Client: The target is a phasin family protein from Actinomycetes.

Target sequence: MADAKTTAQNVTADLEATAGRIRELNEKLITAAKQNGNVSLDVYEKTLTDMLSFSQQAADSTQNEVISAITKAHSDYITSITKVFTGAARDALK

Starting binder sequence: SKKELIKEQEKHEKEVKKEAKEIAKEMKKDDDDDGKIEKIIKLFKLINQSNERFYELLKILLES

Computed backbone of the complex, before any changes:
């Protein structure tokens, strides 16, 4: 019963849920920065990394080399931007 | 084509990464907290837009 179409639908749902969770995480960071001038950037980075790892596992389950490769490239890109952001935020909010 | 969409996404990500670095650089120059918070919000908006664009690409690729 788990055919390619069902697998693609499950992966799409997992990725959409992950995108929503990342959006919520980012909004929580904005709120914390506004309210306290202090954010738990270590927790943010760890949580984001776990979410990206879940996305990679979902992408890998398609057994499609192209899907896996572009997901990895995207995860690296998001991680890179995040480190620029968290580094700057740490410095700015001292 | 699917290859063209992937290349456009890669180009987008390079441009966003460059913009994020410039915003972070400008954030370090800001003297007040309101300017710094504005830059943080701008960075989050860029990340959200780029991430949503990527998931739309994946959806297209998976439907084929």
């Amino acid at each position: 019963m788990a055919d390619a179409k069902t697998t693609a639908q499950n992966v799409t749902a997992d990725l959409e849920a992950t995108a929503g969770r990342i959006r919520e995480l980012n909004e929580k960071l904005i709120t914390a920065a506004k309210q306290n001038g202090n954010v738990s950037l270590d927790v943010y980075e760890k949580t984001l990394t776990d979410m990206l790892s879940f996305s990679q596992q979902a992408a890998d389950s398609t057994q499609n080399e192209v899907i896996s490769a572009i997901t990895k490239a995207h995860s690296d890109y998001i991680t890179s931007i995040t480190k620029v952001f968290t580094g700057a935020a740490r410095d700015a909010l001292k | 084509s699917k290859k063209e969409l992937i290349k456009e996404q890669e180009k987008h990500e390079k441009e966003v990464k460059k913009e994020a670095k410039e915003i972070a650089k400008e954030m370090k120059k800001d003297d007040d907290d309101d300017g710094k918070i504005e830059k943080i919000i701008k960075l989050f908006k860029l990340i959200n837009q780029s991430n949503e664009r990527f998931y739309e690409l994946l959806k297209i690729l998976l439907e084929s």

Consultant: All structures and binding outcomes here are computed predictions, not measurements.

Client: What does asparagine 48 to glutamine do, in the binder's second helix?

Consultant: It is predicted to stabilize the complex, and this variant becomes the baseline. Asn48 lies against target Arg23 and hydrogen-bonds to target Asn26. Gln48 keeps both interactions and also rests against Asn26, while nearby binder residues Ile40 and Phe44 gain contact with target Val39. The longer amide may let this stretch of helix settle more comfortably.

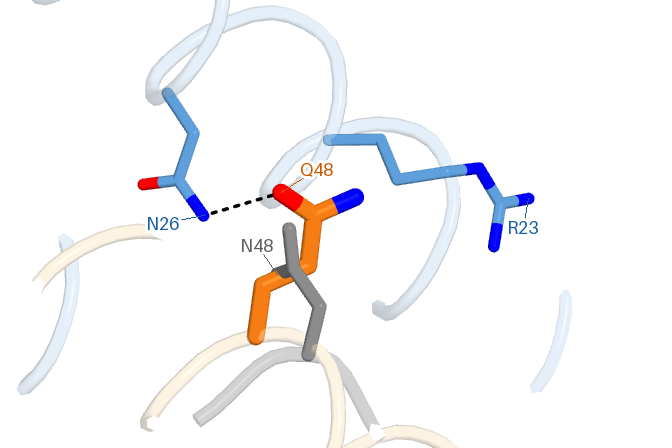
Asparagine 48 to glutamine beside target Arg23 and Asn26, with the old side chain gray, the new one orange and target residues blue. Only one of the repeated predictions is pictured each time, with dashes for its possible hydrogen bonds; only those that persist from model to model count as bonds in the text.

Client: And leucine 43 to isoleucine, in the same helix?

Consultant: It scores level with the baseline, so Leu43 stays. Either side chain meets target Phe85, although binder Ile47 loses touch with that ring in the variant. The ring seems to accept either hydrophobic shape.

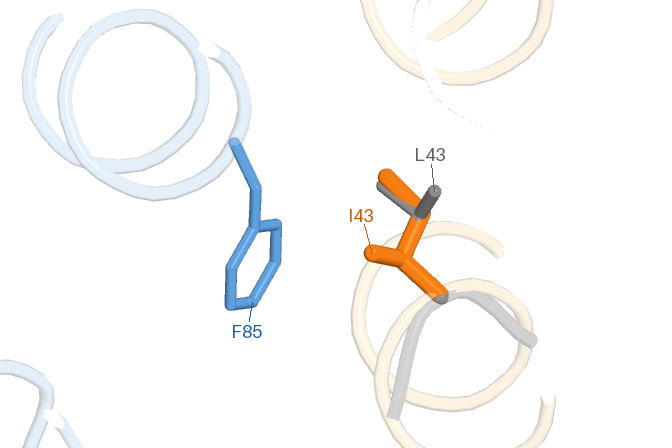
Leucine 43 to isoleucine, with target Phe85.

Client: What about glutamate 13 to aspartate in the first helix, with leucine 58 to glycine in the second?

Consultant: The pair is computed to be strongly unfavorable and is dropped. The shorter Asp13 still touches target Tyr77 but loses the hydrogen bond to target His74. Gly58 gives up leucine's contacts with target Leu15, Ile67 and Ile70. Leaving that hydrophobic patch uncovered is a plausible cost, though this variant cannot separate the edits.

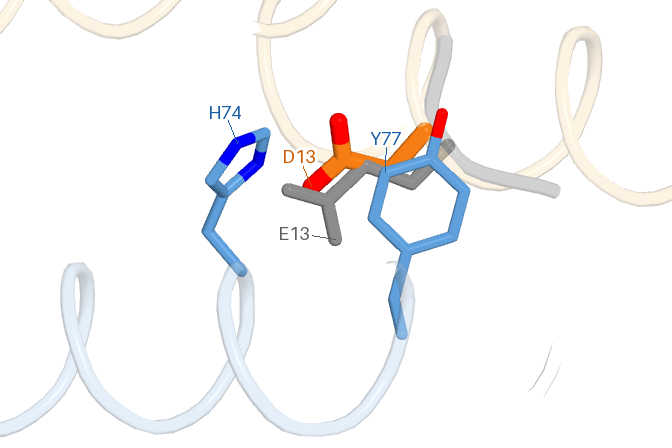
Glutamate 13 to aspartate, with target His74 and Tyr77.

Client: How do alanine 20 to valine and lysine 28 to arginine fare, both in the first helix?

Consultant: Together they score above the baseline, and both are carried forward. Ala20 has no steady contact in the baseline, whereas Val20 reaches target Ile81 and Val84. Arg28 keeps lysine's contact with target Ala88 and adds a salt bridge to target Asp91. The added hydrophobic contact, the charge pairing or both could be responsible.

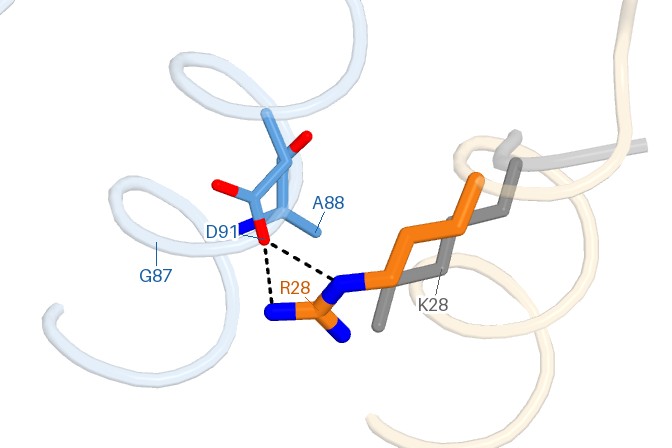
Lysine 28 to arginine, with target Gly87, Ala88 and Asp91.

Client: Suppose we take arginine 28 to tyrosine, plus lysine 36 to tryptophan in the second helix?

Consultant: That is predicted to destabilize the complex, so neither is kept. Tyr28 still meets target Ala88 and Asp91, but a hydrogen bond replaces the salt bridge. Trp36 touches target Leu93, giving up lysine's hydrogen bond to the backbone of target Ala92, and binder Ile40 loses Leu93. This end of the target may prefer flexible, positive side chains to bulky rings.

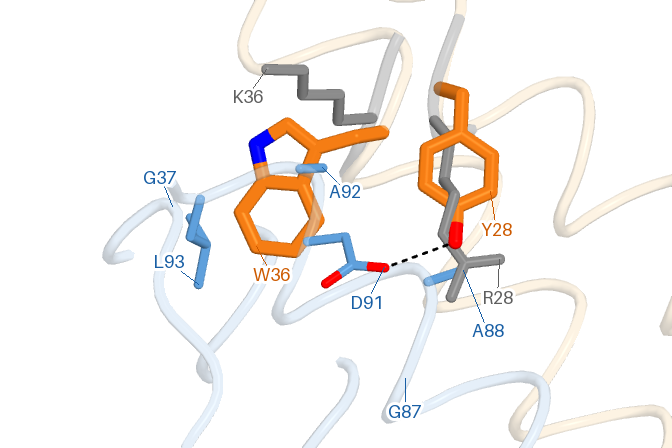
Arginine 28 to tyrosine and lysine 36 to tryptophan, with target Ala88, Asp91, Ala92 and Leu93.

Client: What happens with tyrosine 55 to methionine, in the second helix?

Consultant: The score is essentially unchanged, and Tyr55 remains. Tyrosine touches target Leu15, Ala19 and Ser55, hydrogen-bonding to the serine, while methionine retains only Leu15. The contacts don't explain why losing the rest costs so little.

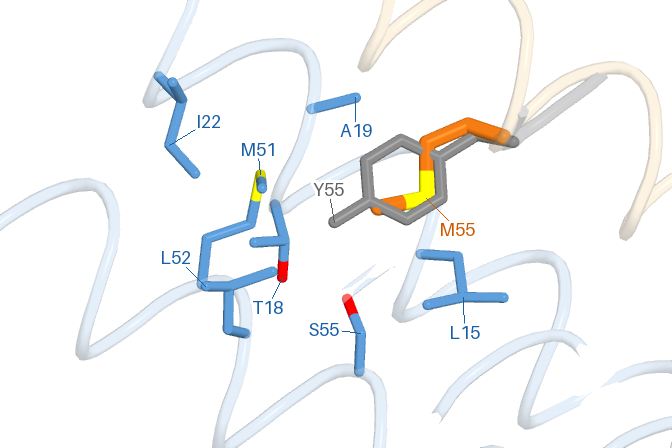
Tyrosine 55 to methionine, with target Leu15, Ala19 and Ser55.

Client: And isoleucine 40 to threonine with glutamate 52 to glycine, both in that helix?

Consultant: The pair is computed to be neutral and is not adopted. Ile40 nestles among target Val39, Phe85, Ala89 and Leu93, while the smaller, more polar Thr40 reaches only Phe85. Gly52 forfeits the salt bridge to target Arg23. These interactions may be dispensable, or the edits may offset each other.

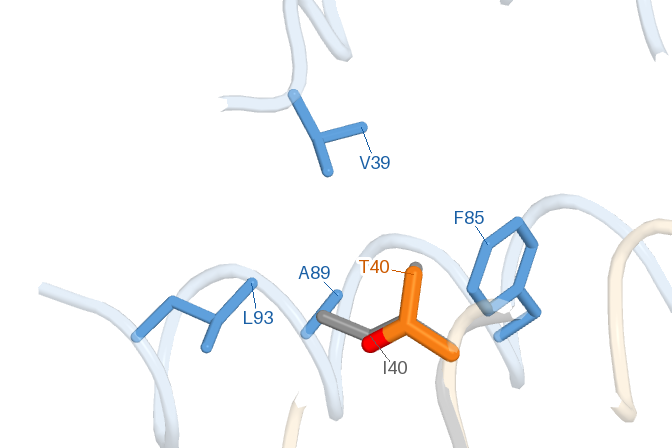
Isoleucine 40 to threonine, with target Val39, Phe85, Ala89 and Leu93.

Client: What about isoleucine 37 to valine and glutamate 63 to leucine, at opposite ends of the second helix?

Consultant: This variant scores about the same as the baseline, which stands. Val37 keeps target Ala33 but no longer reaches target Gly37. Leu63 touches target Ala8, where glutamate has no steady partner. Small changes at the margins of the interface seem to add up to little.

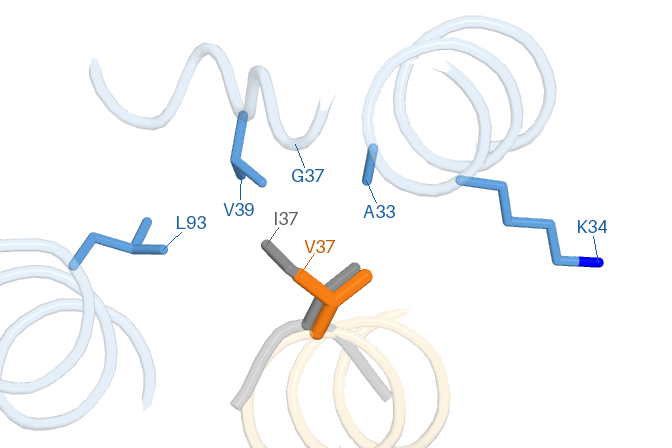
Isoleucine 37 to valine, with target Ala33 and Gly37.

Client: Does valine 16 to isoleucine, in the first helix, change anything?

Consultant: It is predicted neither to stabilize nor to destabilize the complex, so Val16 stays. Both branched side chains lean on target Tyr77, and the extra carbon finds no new partner.

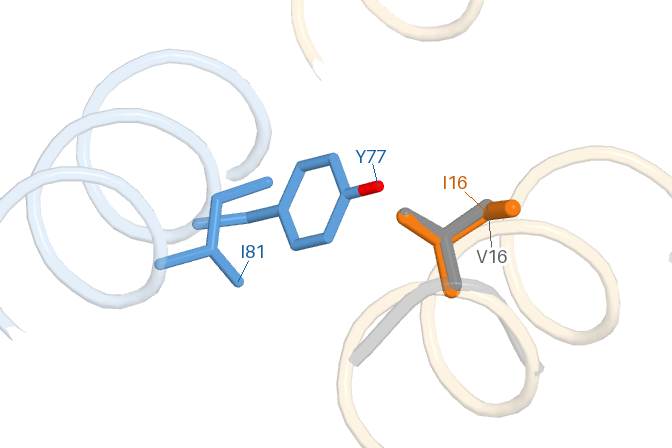
Valine 16 to isoleucine, with target Tyr77 and Ile81.

Client: How about leucine 58 to tryptophan?

Consultant: It scores on a par with the baseline and is not retained. The larger ring keeps target Leu15 and Ile67, trades Ile70 for Val11, Ala58 and Ala59, and hydrogen-bonds to target Thr71. Elsewhere, binder Glu13 loses its bond to target His74. The patch appears to have room for tryptophan, with no net reward for the bulk.

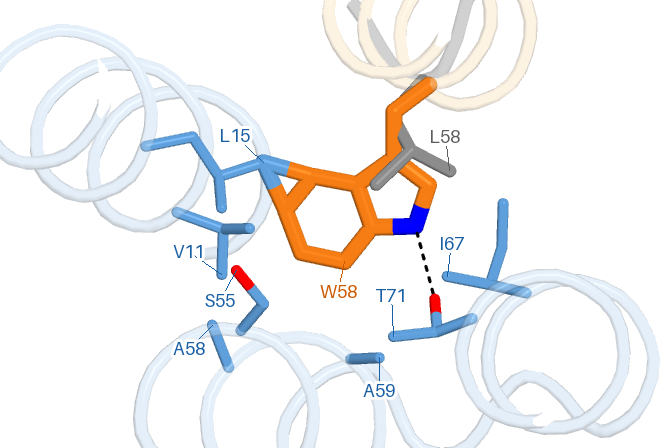
Leucine 58 to tryptophan, with target Val11, Leu15, Ala58, Ala59, Ile67 and Thr71.

Client: And next door, lysine 59 to glutamate?

Consultant: The computed effect is negligible, and Lys59 is kept. Both residues touch target Thr12, but lysine's salt bridge to target Glu16 gives way to neighboring negative charges. That would normally repel, so perhaps water screens this pairing.

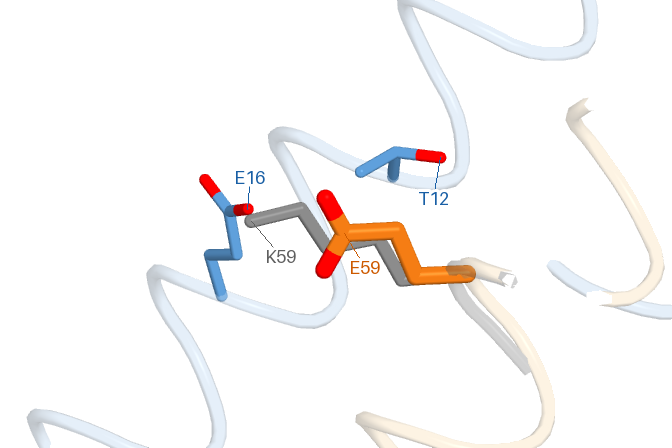
Lysine 59 to glutamate, with target Thr12 and Glu16.

Client: What does phenylalanine 54 to glycine do, in the second helix?

Consultant: It is predicted to stabilize the complex greatly, giving a new baseline. Phe54 lies against target Ile70, Thr71 and His74, whereas Gly54 only grazes His74. Elsewhere, binder Phe44 gains a backbone hydrogen bond with target Asn26, binder Lys17 shifts from target Ile81 to Tyr77, and binder Glu13 loses its bond to His74.

The local contacts don't explain the gain, and glycine usually weakens a helix. One possibility is that the ring props the proteins apart, and removing it lets the binder seat better.

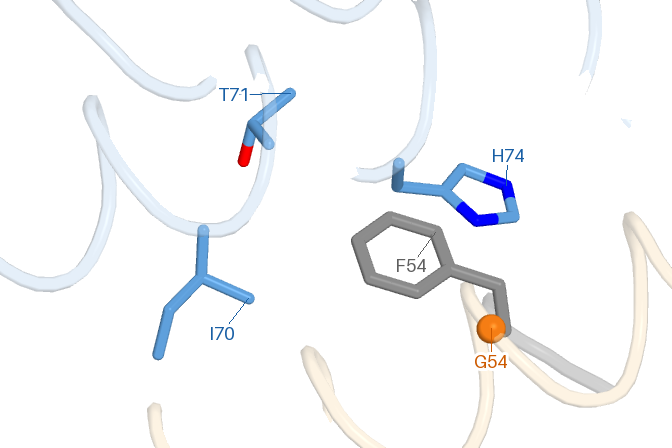
Phenylalanine 54 to glycine, with target Ile70, Thr71 and His74.

Client: What about leucine 62 to isoleucine, near the binder's C-terminus?

Consultant: It scores even with the new baseline, so Leu62 remains. Both isomers touch target Ala8, Val11 and Ile67, suggesting that hydrophobic character matters more than branching here. Binder Leu58 loses target Leu15 and binder Asn51 loses a backbone hydrogen bond with target His74, at no evident cost.

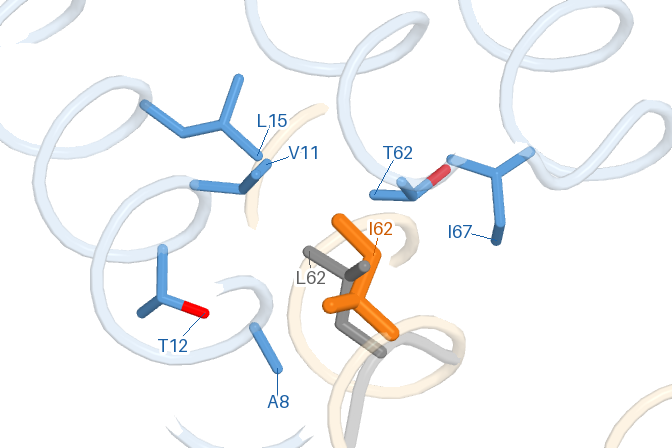
Leucine 62 to isoleucine, with target Ala8, Val11 and Ile67.

Client: And alanine 24 to tryptophan in the first helix, with phenylalanine 44 to methionine in the second?

Consultant: They score far below the baseline and are discarded. Phe44 sits among target Asn26, Leu29, Ile30, Val39, Tyr44 and Phe85. Met44 keeps most of these but loses Val39 and the backbone hydrogen bond with Asn26. Ala24 only brushes target Val84 and Ala88, while Trp24 presses against Ala88, and binder residues Val20, Met27 and Arg28 each lose contact with part of that target helix. Crowding by tryptophan, a less well filled pocket or both could account for the drop.

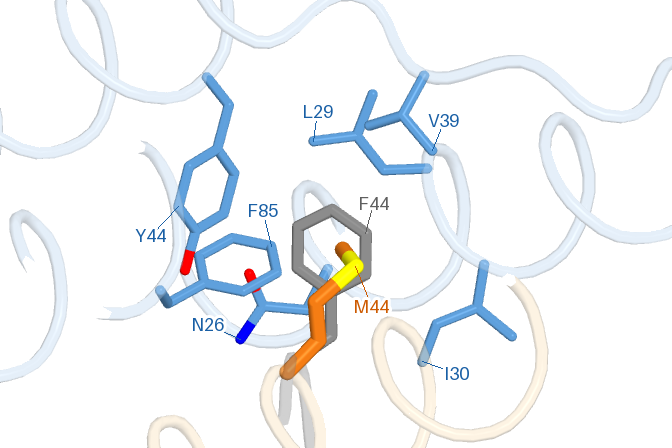
Phenylalanine 44 to methionine, with target Asn26, Leu29, Ile30, Val39, Tyr44 and Phe85.

Client: How does methionine 27 to leucine fare, in the first helix?

Consultant: It is computed to make no real difference, and Met27 stays. Leucine covers the same target residues, Ala88, Ala89 and Ala92. This run of alanines seems content with either medium-sized hydrophobic side chain.

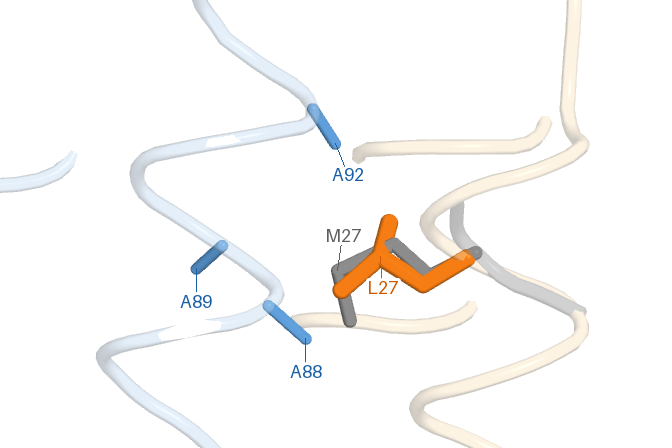
Methionine 27 to leucine, with target Ala88, Ala89 and Ala92.

Client: What about serine 50 to methionine, in the second helix?

Consultant: That edit is computed to be unfavorable, so Ser50 is kept. Serine both touches and hydrogen-bonds to target Tyr77. Methionine keeps the contact without the bond, and binder Val16 and Lys17 lose their hold on the ring despite some new contacts elsewhere. A small polar residue probably leaves room for the first helix to close around Tyr77.

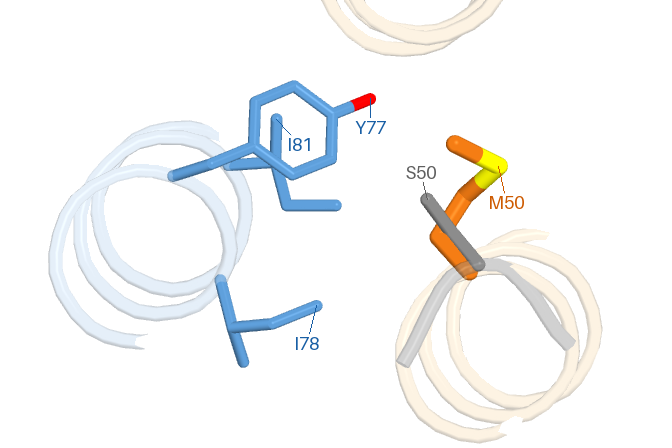
Serine 50 to methionine, with target Tyr77, Ile78 and Ile81.

Client: And glutamate 13 to glutamine?

Consultant: The variant scores much like the baseline, which is unchanged. Glu13 no longer bonds to target His74 in this baseline and simply rests against target Tyr77. Glutamine does the same, so the negative charge appears unnecessary.

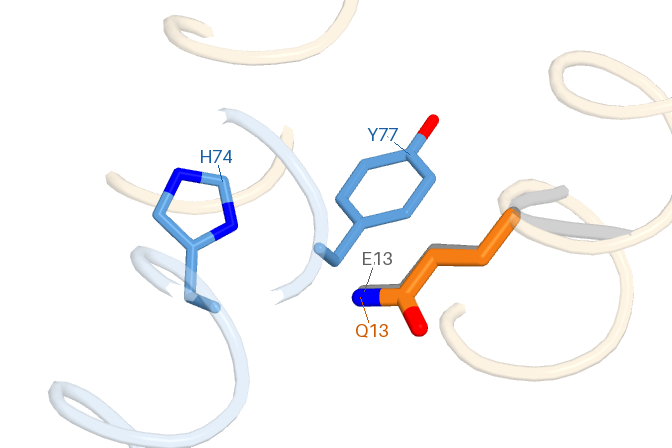
Glutamate 13 to glutamine, with target His74 and Tyr77.

Client: What happens with arginine 28 to asparagine and glutamine 48 to asparagine?

Consultant: The pair is predicted to destabilize the complex severely, and neither is adopted. The short, neutral Asn28 loses the salt bridge to target Asp91 and hardly reaches the target. Asn48 still hydrogen-bonds to target Asn26 but loses target Arg23, and binder Phe44 lets go of Asn26. Glutamine's earlier advantage on its own suggests that position 48 contributes, though the share of each edit is unknown.

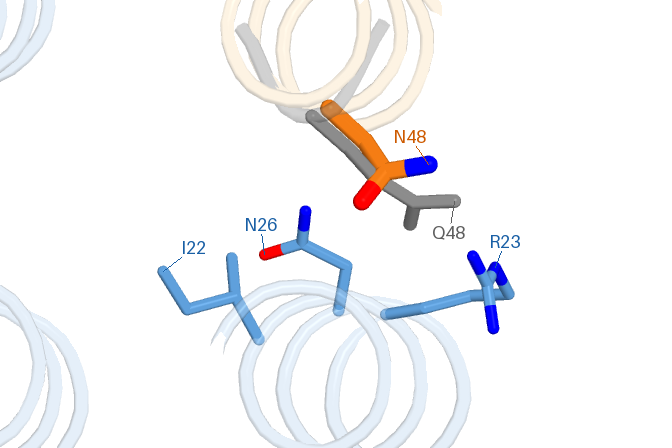
Glutamine 48 to asparagine, with target Ile22, Arg23 and Asn26.

Client: Which design is best overall?

Consultant: The one combining alanine 20 to valine, lysine 28 to arginine, asparagine 48 to glutamine and phenylalanine 54 to glycine. It scores far above the starting design, and its interface is predicted with confidence.

Final binder sequence: SKKELIKEQEKHEKEVKKEVKEIAKEMRKDDDDDGKIEKIIKLFKLIQQSNERGYELLKILLES

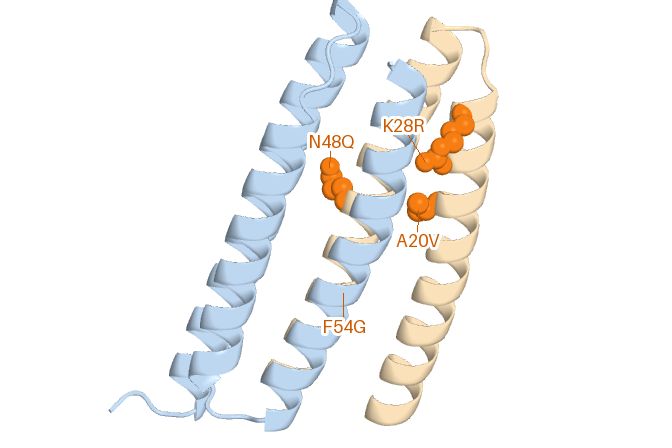
The final complex, with the target pale blue, the binder pale orange and side chains that differ from the start shown as orange spheres.

Client: So what does this target want from a binder?

Consultant: The predictions favor a hydrophobic face along both binder helices. Phe44 fills the pocket around target Leu29, Ile30, Tyr44 and Phe85, flanked by binder Ile40, Leu43 and Ile47. Val20 and Met27 cover the target helix from Ile81 to Ala92, while Tyr55, Leu58 and Leu62 cover the patch around target Val11, Leu15 and Ile67. Similar hydrophobic residues serve equally well at binder positions 16, 27, 43 and 62.

Among polar residues, they favor glutamine at 48 for target Asn26 and Arg23, serine at 50 for target Tyr77, and arginine at 28 for target Asp91. Charge seems to matter little at 13 and 59. The largest predicted gain from a single edit comes from glycine at 54, facing target His74, so more contact is not always better.

They argue against phenylalanine at 54 and methionine at 50. On the less certain evidence of paired edits, they also discourage tryptophan at 24 or 36, methionine at 44, glycine at 58, aspartate at 13 and giving up the positive charge at 28.